# Substitutions in a nanobody directed at HypA

A loop phenylalanine lies at the centre of the site considered here on HypA, a hydrogenase expression/synthesis protein from Eubacteriales. The binder is a nanobody (VHH) of 122 residues. All structures and binding outcomes are computed predictions, and none comes from an experiment.

Target sequence: MHEASIAAEILMIVFTNIKAYNLKRVTLVLIKVGTFNAIDKESLTFAFNALTKGTACEGATIDLVTIDGFELLVEKIEGE

Starting nanobody: QWQLVESGGGLVQAGGSLRLSCTASGFTISNYVMGWYRQTAGNEREWVAAILSDGYIGYADSVKGRFTISRDNAKNTVYLQMNSLKPEDTAVYYCAARPLYREHLDERSLYWGQGTPVTVSS

This is the structural model for those sequences.
């Protein structure tokens, strides 16, 4: 449920970086997620893929690094 | 504009108790995930506890059963009651906050206080 909202927030951050760095395509988004957030990686990946169809992010790999805590951070964006 | 101010740290003997307070200004804590981290010299900050406005609470395994997080929305303050303290609990304790909702789109990291040192002697 809230994974779709998180995916949308991540996508907004990614599009801001696409614009700022003039990226043509995104290949990787690395997300640092605190365990307190109880994020289901598979649900987040599904929501992100649905939101990115037809965009520069379509087909990008979503990778999660979990840590204890309540952080939620886009750690890295790769593209060309 | 915003600030988190911790207090209540100090020196205490093993087995003792301390209560830390964190008062927020510039924002209302009910719209945030509030919590505590701690840091020893040369190490990264380690999560201790967190609380949501709806009462959902989480603790690191190392403090479960000994520490209790709570909040007082009227005072815009979060507390950490630390009981049965051990020397390994010695650290600088930091209050931290993360927005709950997308209305704060540019904020994906934690807001931090200045820290309050806690020393537990044997």

Numbering is sequential along each chain and follows no antibody scheme. The central residue, target Phe70, is surrounded by binder Val33 (CDR1), Tyr37 and Trp47 (framework), Ala50 (CDR2), and Arg98 and Leu110 (CDR3). Nearby, target Phe36 meets binder Val33, Trp47, Ala50, Leu52 and Tyr56. All substitutions are in the binder, and each candidate is made from the best design so far.

## Candidate 1: Tyr56Arg, Arg102Ile, Glu103Gln

Following Tyr56Arg, Arg102Ile and Glu103Gln, the target is predicted to be bound far better than by the starting design. In CDR3, Arg102 only grazes target Glu9, whereas Ile102 hydrogen-bonds to it through the backbone and packs against target Glu9, Ile10, Leu72 and Leu73. Gln103, unlike the disengaged glutamate, pairs its backbone with target strand residues Leu72 and Val74, and binder His104 now reaches target Ile13. In CDR2, Arg56 keeps the contact with target Phe36 and adds a hydrogen bond to its backbone.

A hydrophobic anchor plausibly helps CDR3 settle along the strand, although no substitution is tested alone. All three are carried forward.

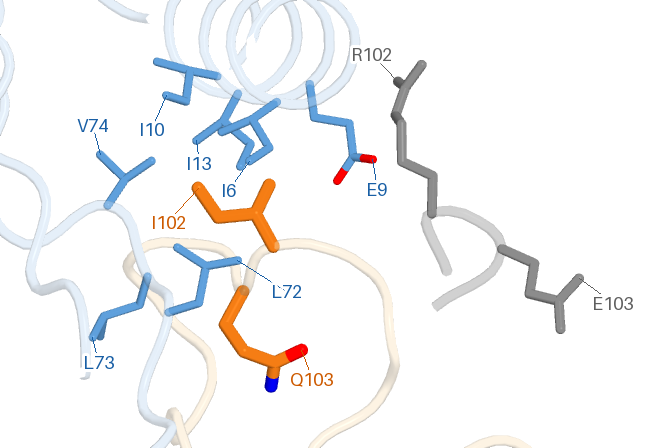
Arg102Ile and Glu103Gln near target Glu9, Ile10 and Leu72 to Val74, with the old binder laid onto the new pose (old side chains gray, new orange, target residues blue). In every panel, a dashed line is a polar contact in that particular model; a bond that most other predictions lack is treated as absent in the text.

## Candidate 2: Arg56Tyr, Gly58Leu, Ala97Ser

With Arg56Tyr, Gly58Leu and Ala97Ser in place, predicted binding is far weaker than for the best design so far. No reliable complex emerges. The variant lacks the arginine that hydrogen-bonds to target Phe36, and leucine may crowd CDR2 where glycine only brushes that residue. The set is dropped.

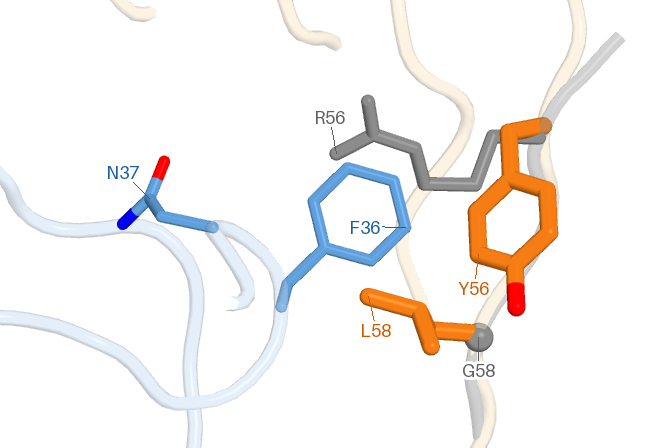
Gly58Leu and Arg56Tyr near target Phe36 and Asn37, laid onto the earlier pose.

## Candidate 3: Tyr101Arg, His104Ala, Leu105Ile

Once Tyr101Arg, His104Ala and Leu105Ile are introduced, the modelled interaction strengthens. In CDR3, position 101 remains peripheral, Ala104 keeps the contact with target Ile13, and Ile105 retains target Glu75 and Lys76 but releases Val74 and Ile77. Binder Ile102 gains target Val74, while binder Ser109 leaves target Leu73 and replaces binder Tyr37 in hydrogen-bonding to target Glu71. The gain may reflect a reseating of the loop. All three are kept.

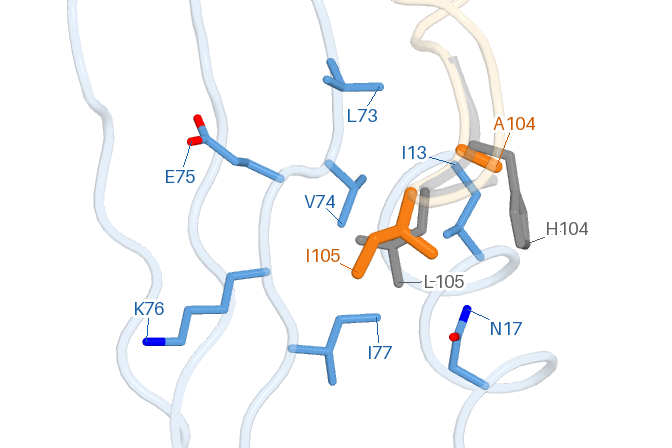
Leu105Ile and His104Ala near target Ile13, Asn17 and Leu73 to Ile77.

## Candidate 4: Leu52Asp, Arg56Gly, Gln103Tyr

The Leu52Asp, Arg56Gly, Gln103Tyr variant is predicted to perform far worse than the best design so far. Gly56 nearly loses target Phe36, and Asp52 sets a charge against that ring. Tyr103 keeps the backbone pairing with target Val74 but loses Leu72 and Leu73. New contacts, including backbone pairing of binder Ile105 with target Val74, apparently do not compensate, and the set is discarded.

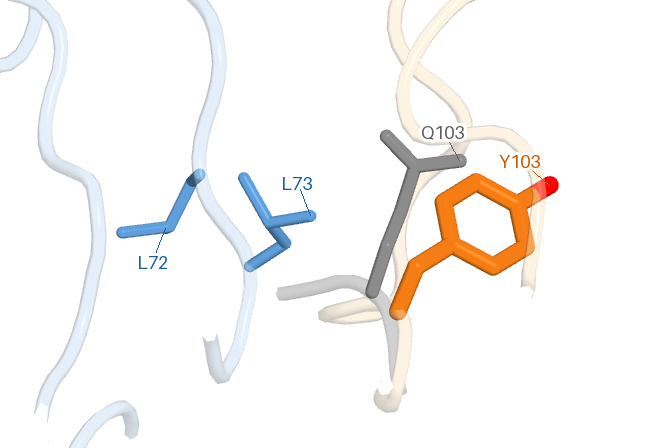
Gln103Tyr beside target Leu72 and Leu73.

## Candidate 5: Arg56Gly, Gln103Tyr, Ala104Arg

Arg56Gly, Gln103Tyr and Ala104Arg give a large loss of predicted affinity and are not kept. The binder cannot be placed with confidence. The first two substitutions also occur in candidate 4, which casts suspicion on them, and Arg104 brings a long, charged side chain to where alanine meets hydrophobic target Ile13.

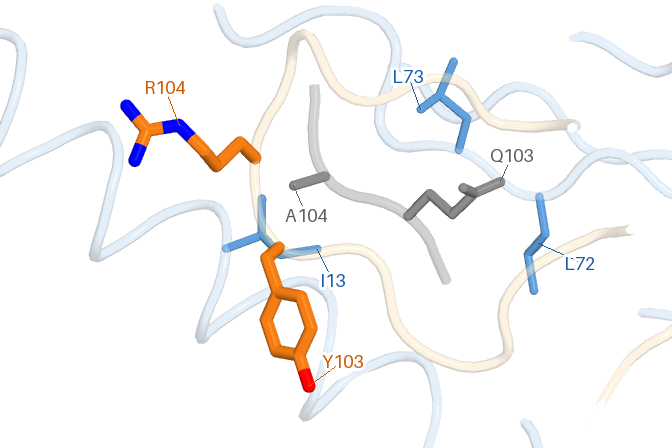
Gln103Tyr and Ala104Arg near target Ile13, Leu72 and Leu73, laid onto the earlier pose.

## Candidate 6: Ala50Val, Arg98Phe, Gln103Pro

Following Ala50Val, Arg98Phe and Gln103Pro, the target is expected to be bound far worse. The pose is uncertain, and each change is suspect. Valine may crowd target Phe36 and Phe70, phenylalanine cannot reproduce the arginine's hydrogen bonds to target Asn37 and the Phe70 backbone, and proline lacks the amide hydrogen used in strand pairing. None is retained.

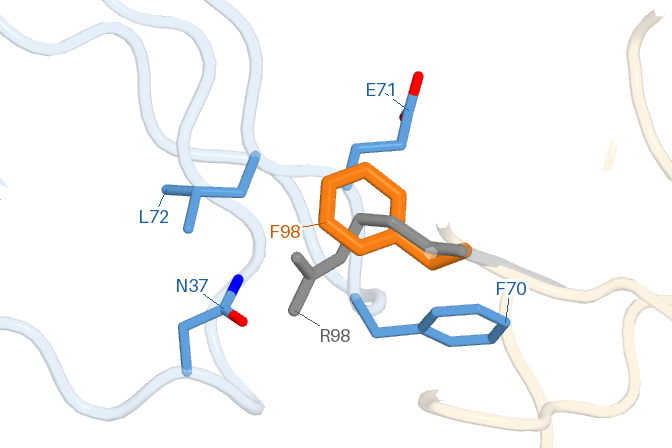
Arg98Phe near target Asn37 and Phe70 to Leu72, laid onto the earlier pose.

## Candidate 7: Met34Trp, Arg56Val, Gln103Ile

With Met34Trp, Arg56Val and Gln103Ile in place, computed binding is weaker. Position 34 in CDR1 stays marginal, Val56 still meets target Phe36, and Ile103 preserves the strand pairing. Packing is lost elsewhere, between binder Ile102 and target Val74 and between binder Ser109 and target Glu71, suggesting an indirect effect on CDR3. Candidate 3 remains the best design so far.

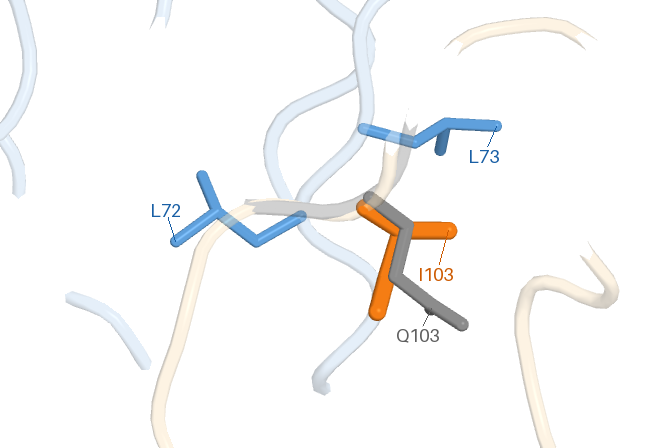
Gln103Ile beside target Leu72 and Leu73.

## Candidate 8: Ile57Leu, Ile102Met, Ser109Tyr

The Ile57Leu, Ile102Met, Ser109Tyr variant is predicted to perform worse and is set aside. Met102 trades target Ile31 for Ile13, perhaps sitting less deeply than isoleucine. Tyr109 leaves target Glu71 for Leu73, although binder Tyr37 recovers its hydrogen bond to that glutamate. Position 57 stays peripheral, but its neighbour Arg56 no longer rests on target Phe36.

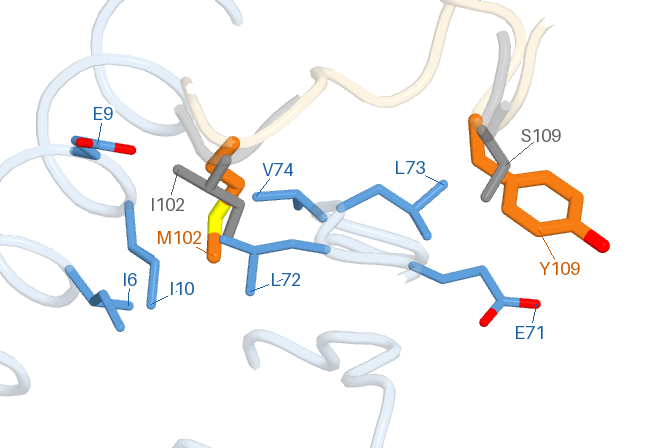
Ile102Met and Ser109Tyr near target Glu9, Ile10 and Glu71 to Val74.

## Candidate 9: Arg56Tyr, Ile102Arg, Gln103Arg

Once Arg56Tyr, Ile102Arg and Gln103Arg are introduced, the predicted interaction weakens greatly. No dependable pose is found. Positions 56 and 102 revert to their starting residues, and charged Arg102 is probably ill suited to the nonpolar patch around target Ile10, Ile31 and Leu72. The set is dropped.

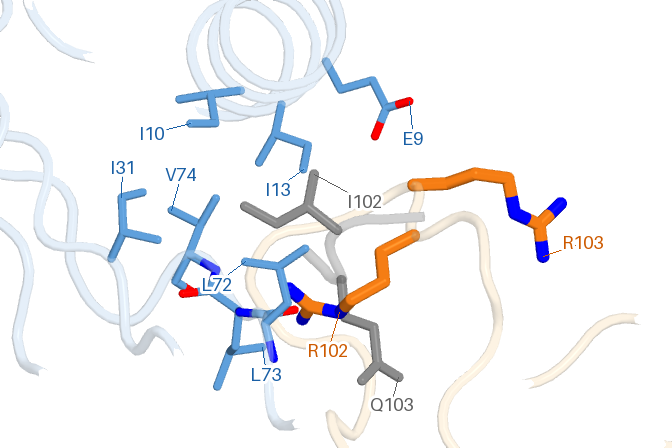
Ile102Arg and Gln103Arg near target Ile10, Ile31 and Leu72 to Val74, laid onto the earlier pose.

## Candidate 10: Leu52Asn, Ile57Thr, Arg101Tyr

Leu52Asn, Ile57Thr and Arg101Tyr leave predicted affinity about the same. Asn52 meets target Phe36 as leucine does, positions 57 and 101 remain at the margin, and binder Ile105 gains backbone pairing with target Val74. The substituted positions appear tolerant, but candidate 3 stays the best design so far.

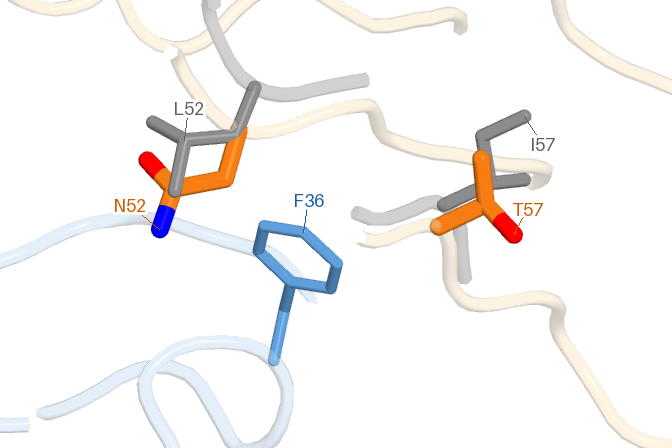
Leu52Asn and Ile57Thr beside target Phe36.

## Candidate 11: Ala50Asn, Gly58Arg, Gln103Ile

Following Ala50Asn, Gly58Arg and Gln103Ile, the target is predicted to be bound far worse. The complex is poorly defined. Because Ile103 is compatible with strand pairing in candidate 7, the CDR2 changes are likelier causes, particularly a larger, polar residue at position 50 against target Phe36 and Phe70. None is kept.

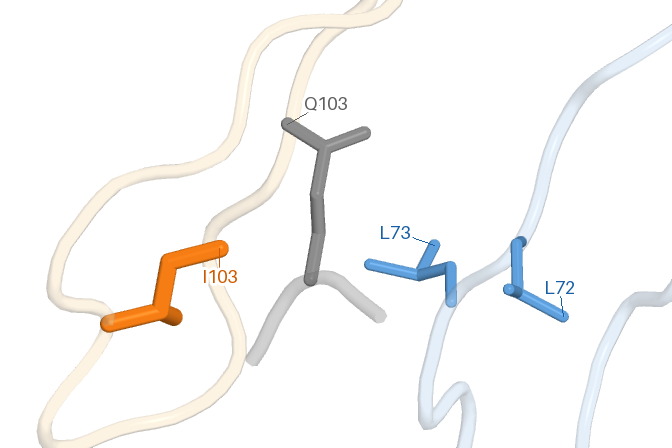
Gln103Ile near target Leu72 and Leu73, laid onto the earlier pose.

## Candidate 12: Val33Thr, Ala50Asp, Arg101His

With Val33Thr, Ala50Asp and Arg101His in place, modelled binding is far weaker. No trustworthy pose results. Binder Val33 and Ala50 both lie against target Phe36 and Phe70, so burying a hydroxyl and a carboxylate there would probably carry a heavy desolvation cost. The set is discarded.

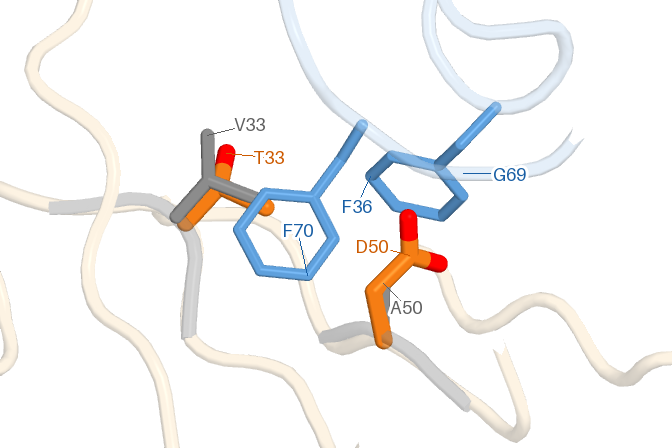
Ala50Asp and Val33Thr near target Phe36, Gly69 and Phe70, laid onto the earlier pose.

## Candidate 13: Arg56Asp, Arg98Phe, Gln103Phe

The Arg56Asp, Arg98Phe, Gln103Phe variant is expected to perform far worse and is not retained. Its placement is unreliable. As in candidate 6, the hydrogen-bonding side chain of binder Arg98 is gone, and losing both arginines may also be unfavorable near acidic target Asp68 and Glu71.

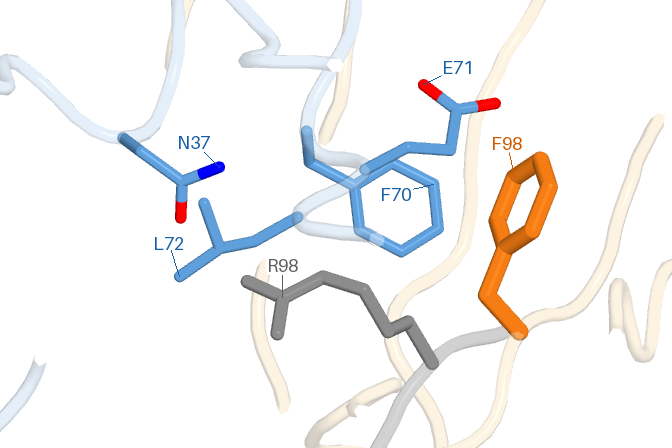
Arg98Phe near target Asn37 and Phe70 to Leu72.

## Candidate 14: Leu52Gly, Ile57Thr, Asp106Asn

Once Leu52Gly, Ile57Thr and Asp106Asn are introduced, the predicted interaction strengthens. Their contacts do not explain this: Gly52 largely withdraws from target Phe36, Thr57 only skims it, and position 106 in CDR3 has no steady partner before or after. Extra room in CDR2 or removal of a negative charge might contribute. All three are carried forward.

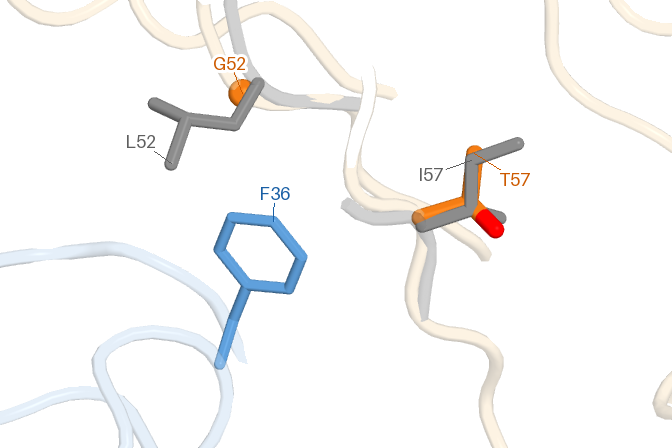
Leu52Gly and Ile57Thr beside target Phe36.

## Candidate 15: Arg56Tyr, Arg101Tyr, Ile102Ala

Arg56Tyr, Arg101Tyr and Ile102Ala give a loss of predicted affinity relative to candidate 14. Ala102 keeps the backbone hydrogen bond to target Glu9, but its packing shrinks to target Leu72 alone. Hydrogen bonds from binder position 56 to target Phe36 and from binder Ser109 to target Glu71 disappear. Added contacts from binder Tyr101 and Ile105 seem insufficient to offset this, and the set is dropped.

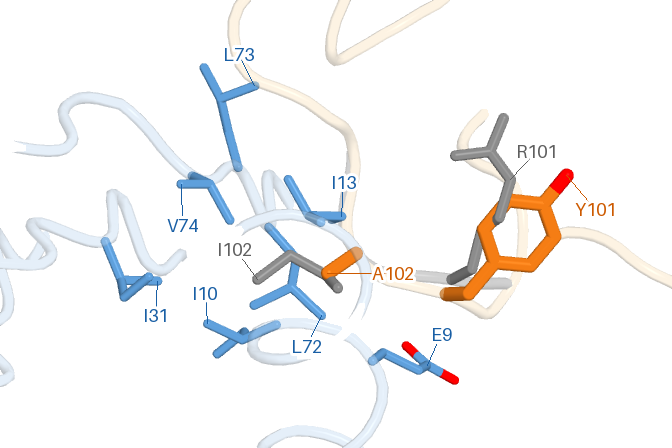
Ile102Ala and Arg101Tyr near target Glu9, Ile10, Ile31 and Leu72 to Val74.

## Candidate 16: Ala50Tyr, Arg101Asn, Ile102Arg

Following Ala50Tyr, Arg101Asn and Ile102Arg, the target is predicted to be bound far worse. No convincing complex forms. Tyrosine is probably too large for the space beside target Phe36 and Phe70, and arginine again replaces the hydrophobic anchor of CDR3. None is kept.

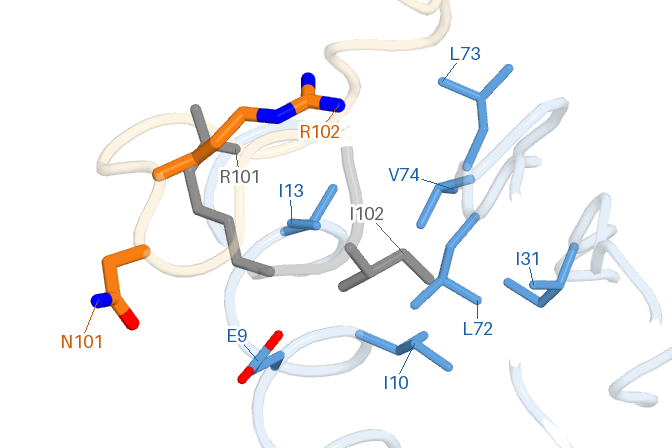
Ile102Arg and Arg101Asn near target Glu9, Ile10, Ile31 and Leu72, laid onto the earlier pose.

## Candidate 17: Thr57Trp, Arg98Met, Gln103Ile

With Thr57Trp, Arg98Met and Gln103Ile in place, computed binding is far weaker. Met98 still lies against target Phe70 and Leu72 but loses the arginine's hydrogen bonds, while Trp57 stays peripheral. Ile103 loses the strand pairing it keeps in candidate 7, which suggests that Arg98 helps position the rest of CDR3. The set is discarded.

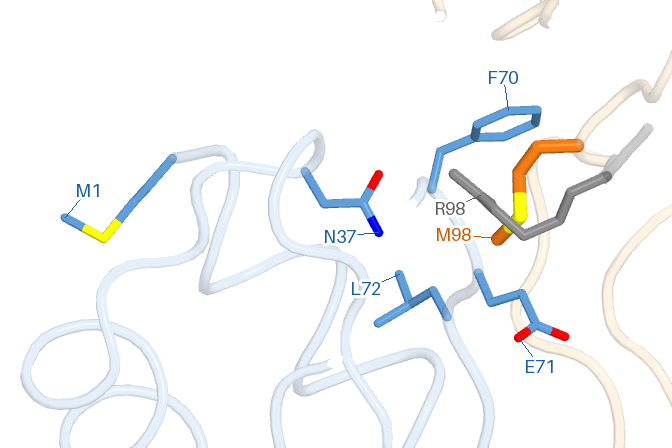
Arg98Met near target Met1, Asn37 and Phe70 to Leu72.

## The final design

Candidate 14 is the best design overall and is predicted to bind far better than the starting nanobody, with a confidently modelled interface. It carries Leu52Gly, Tyr56Arg, Ile57Thr, Tyr101Arg, Arg102Ile, Glu103Gln, His104Ala, Leu105Ile and Asp106Asn.

Final sequence: QWQLVESGGGLVQAGGSLRLSCTASGFTISNYVMGWYRQTAGNEREWVAAIGSDGRTGYADSVKGRFTISRDNAKNTVYLQMNSLKPEDTAVYYCAARPLRIQAINERSLYWGQGTPVTVSS

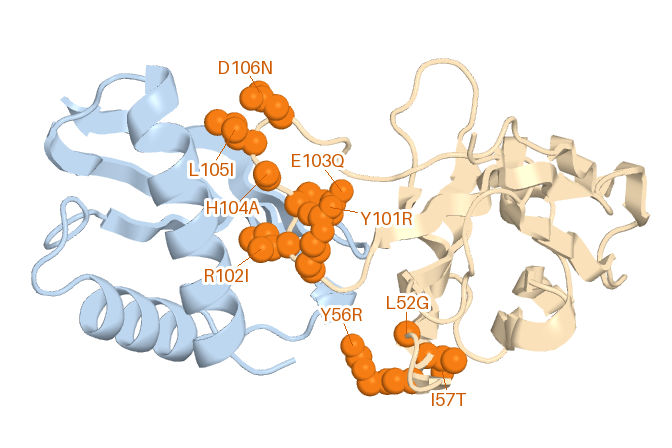
The final complex, with the target pale blue, the binder pale orange and side chains that differ from the start as orange spheres.

## What this target wants from a binder

The predictions favor a largely nonpolar cradle for target Phe36 and Phe70, built from binder Val33, Tyr37, Trp47, a small Ala50 and Leu110. At its rim they favor binder Arg56 and Arg98, which combine packing with hydrogen bonds, and Ser109, which bonds to target Glu71. They also favor a CDR3 lying along the target strand, with branched, hydrophobic Ile102 between helix and strand and Gln103 pairing its backbone with target Leu72 and Val74. Binder positions 52, 57 and 101 appear more permissive.

Because the substitutions come in groups, individual preferences remain inferences. With that limit, the predictions argue against larger or polar residues at binder position 50, bulk at 58, a charged or very small side chain at 102, and replacing Arg56, Arg98 or Gln103.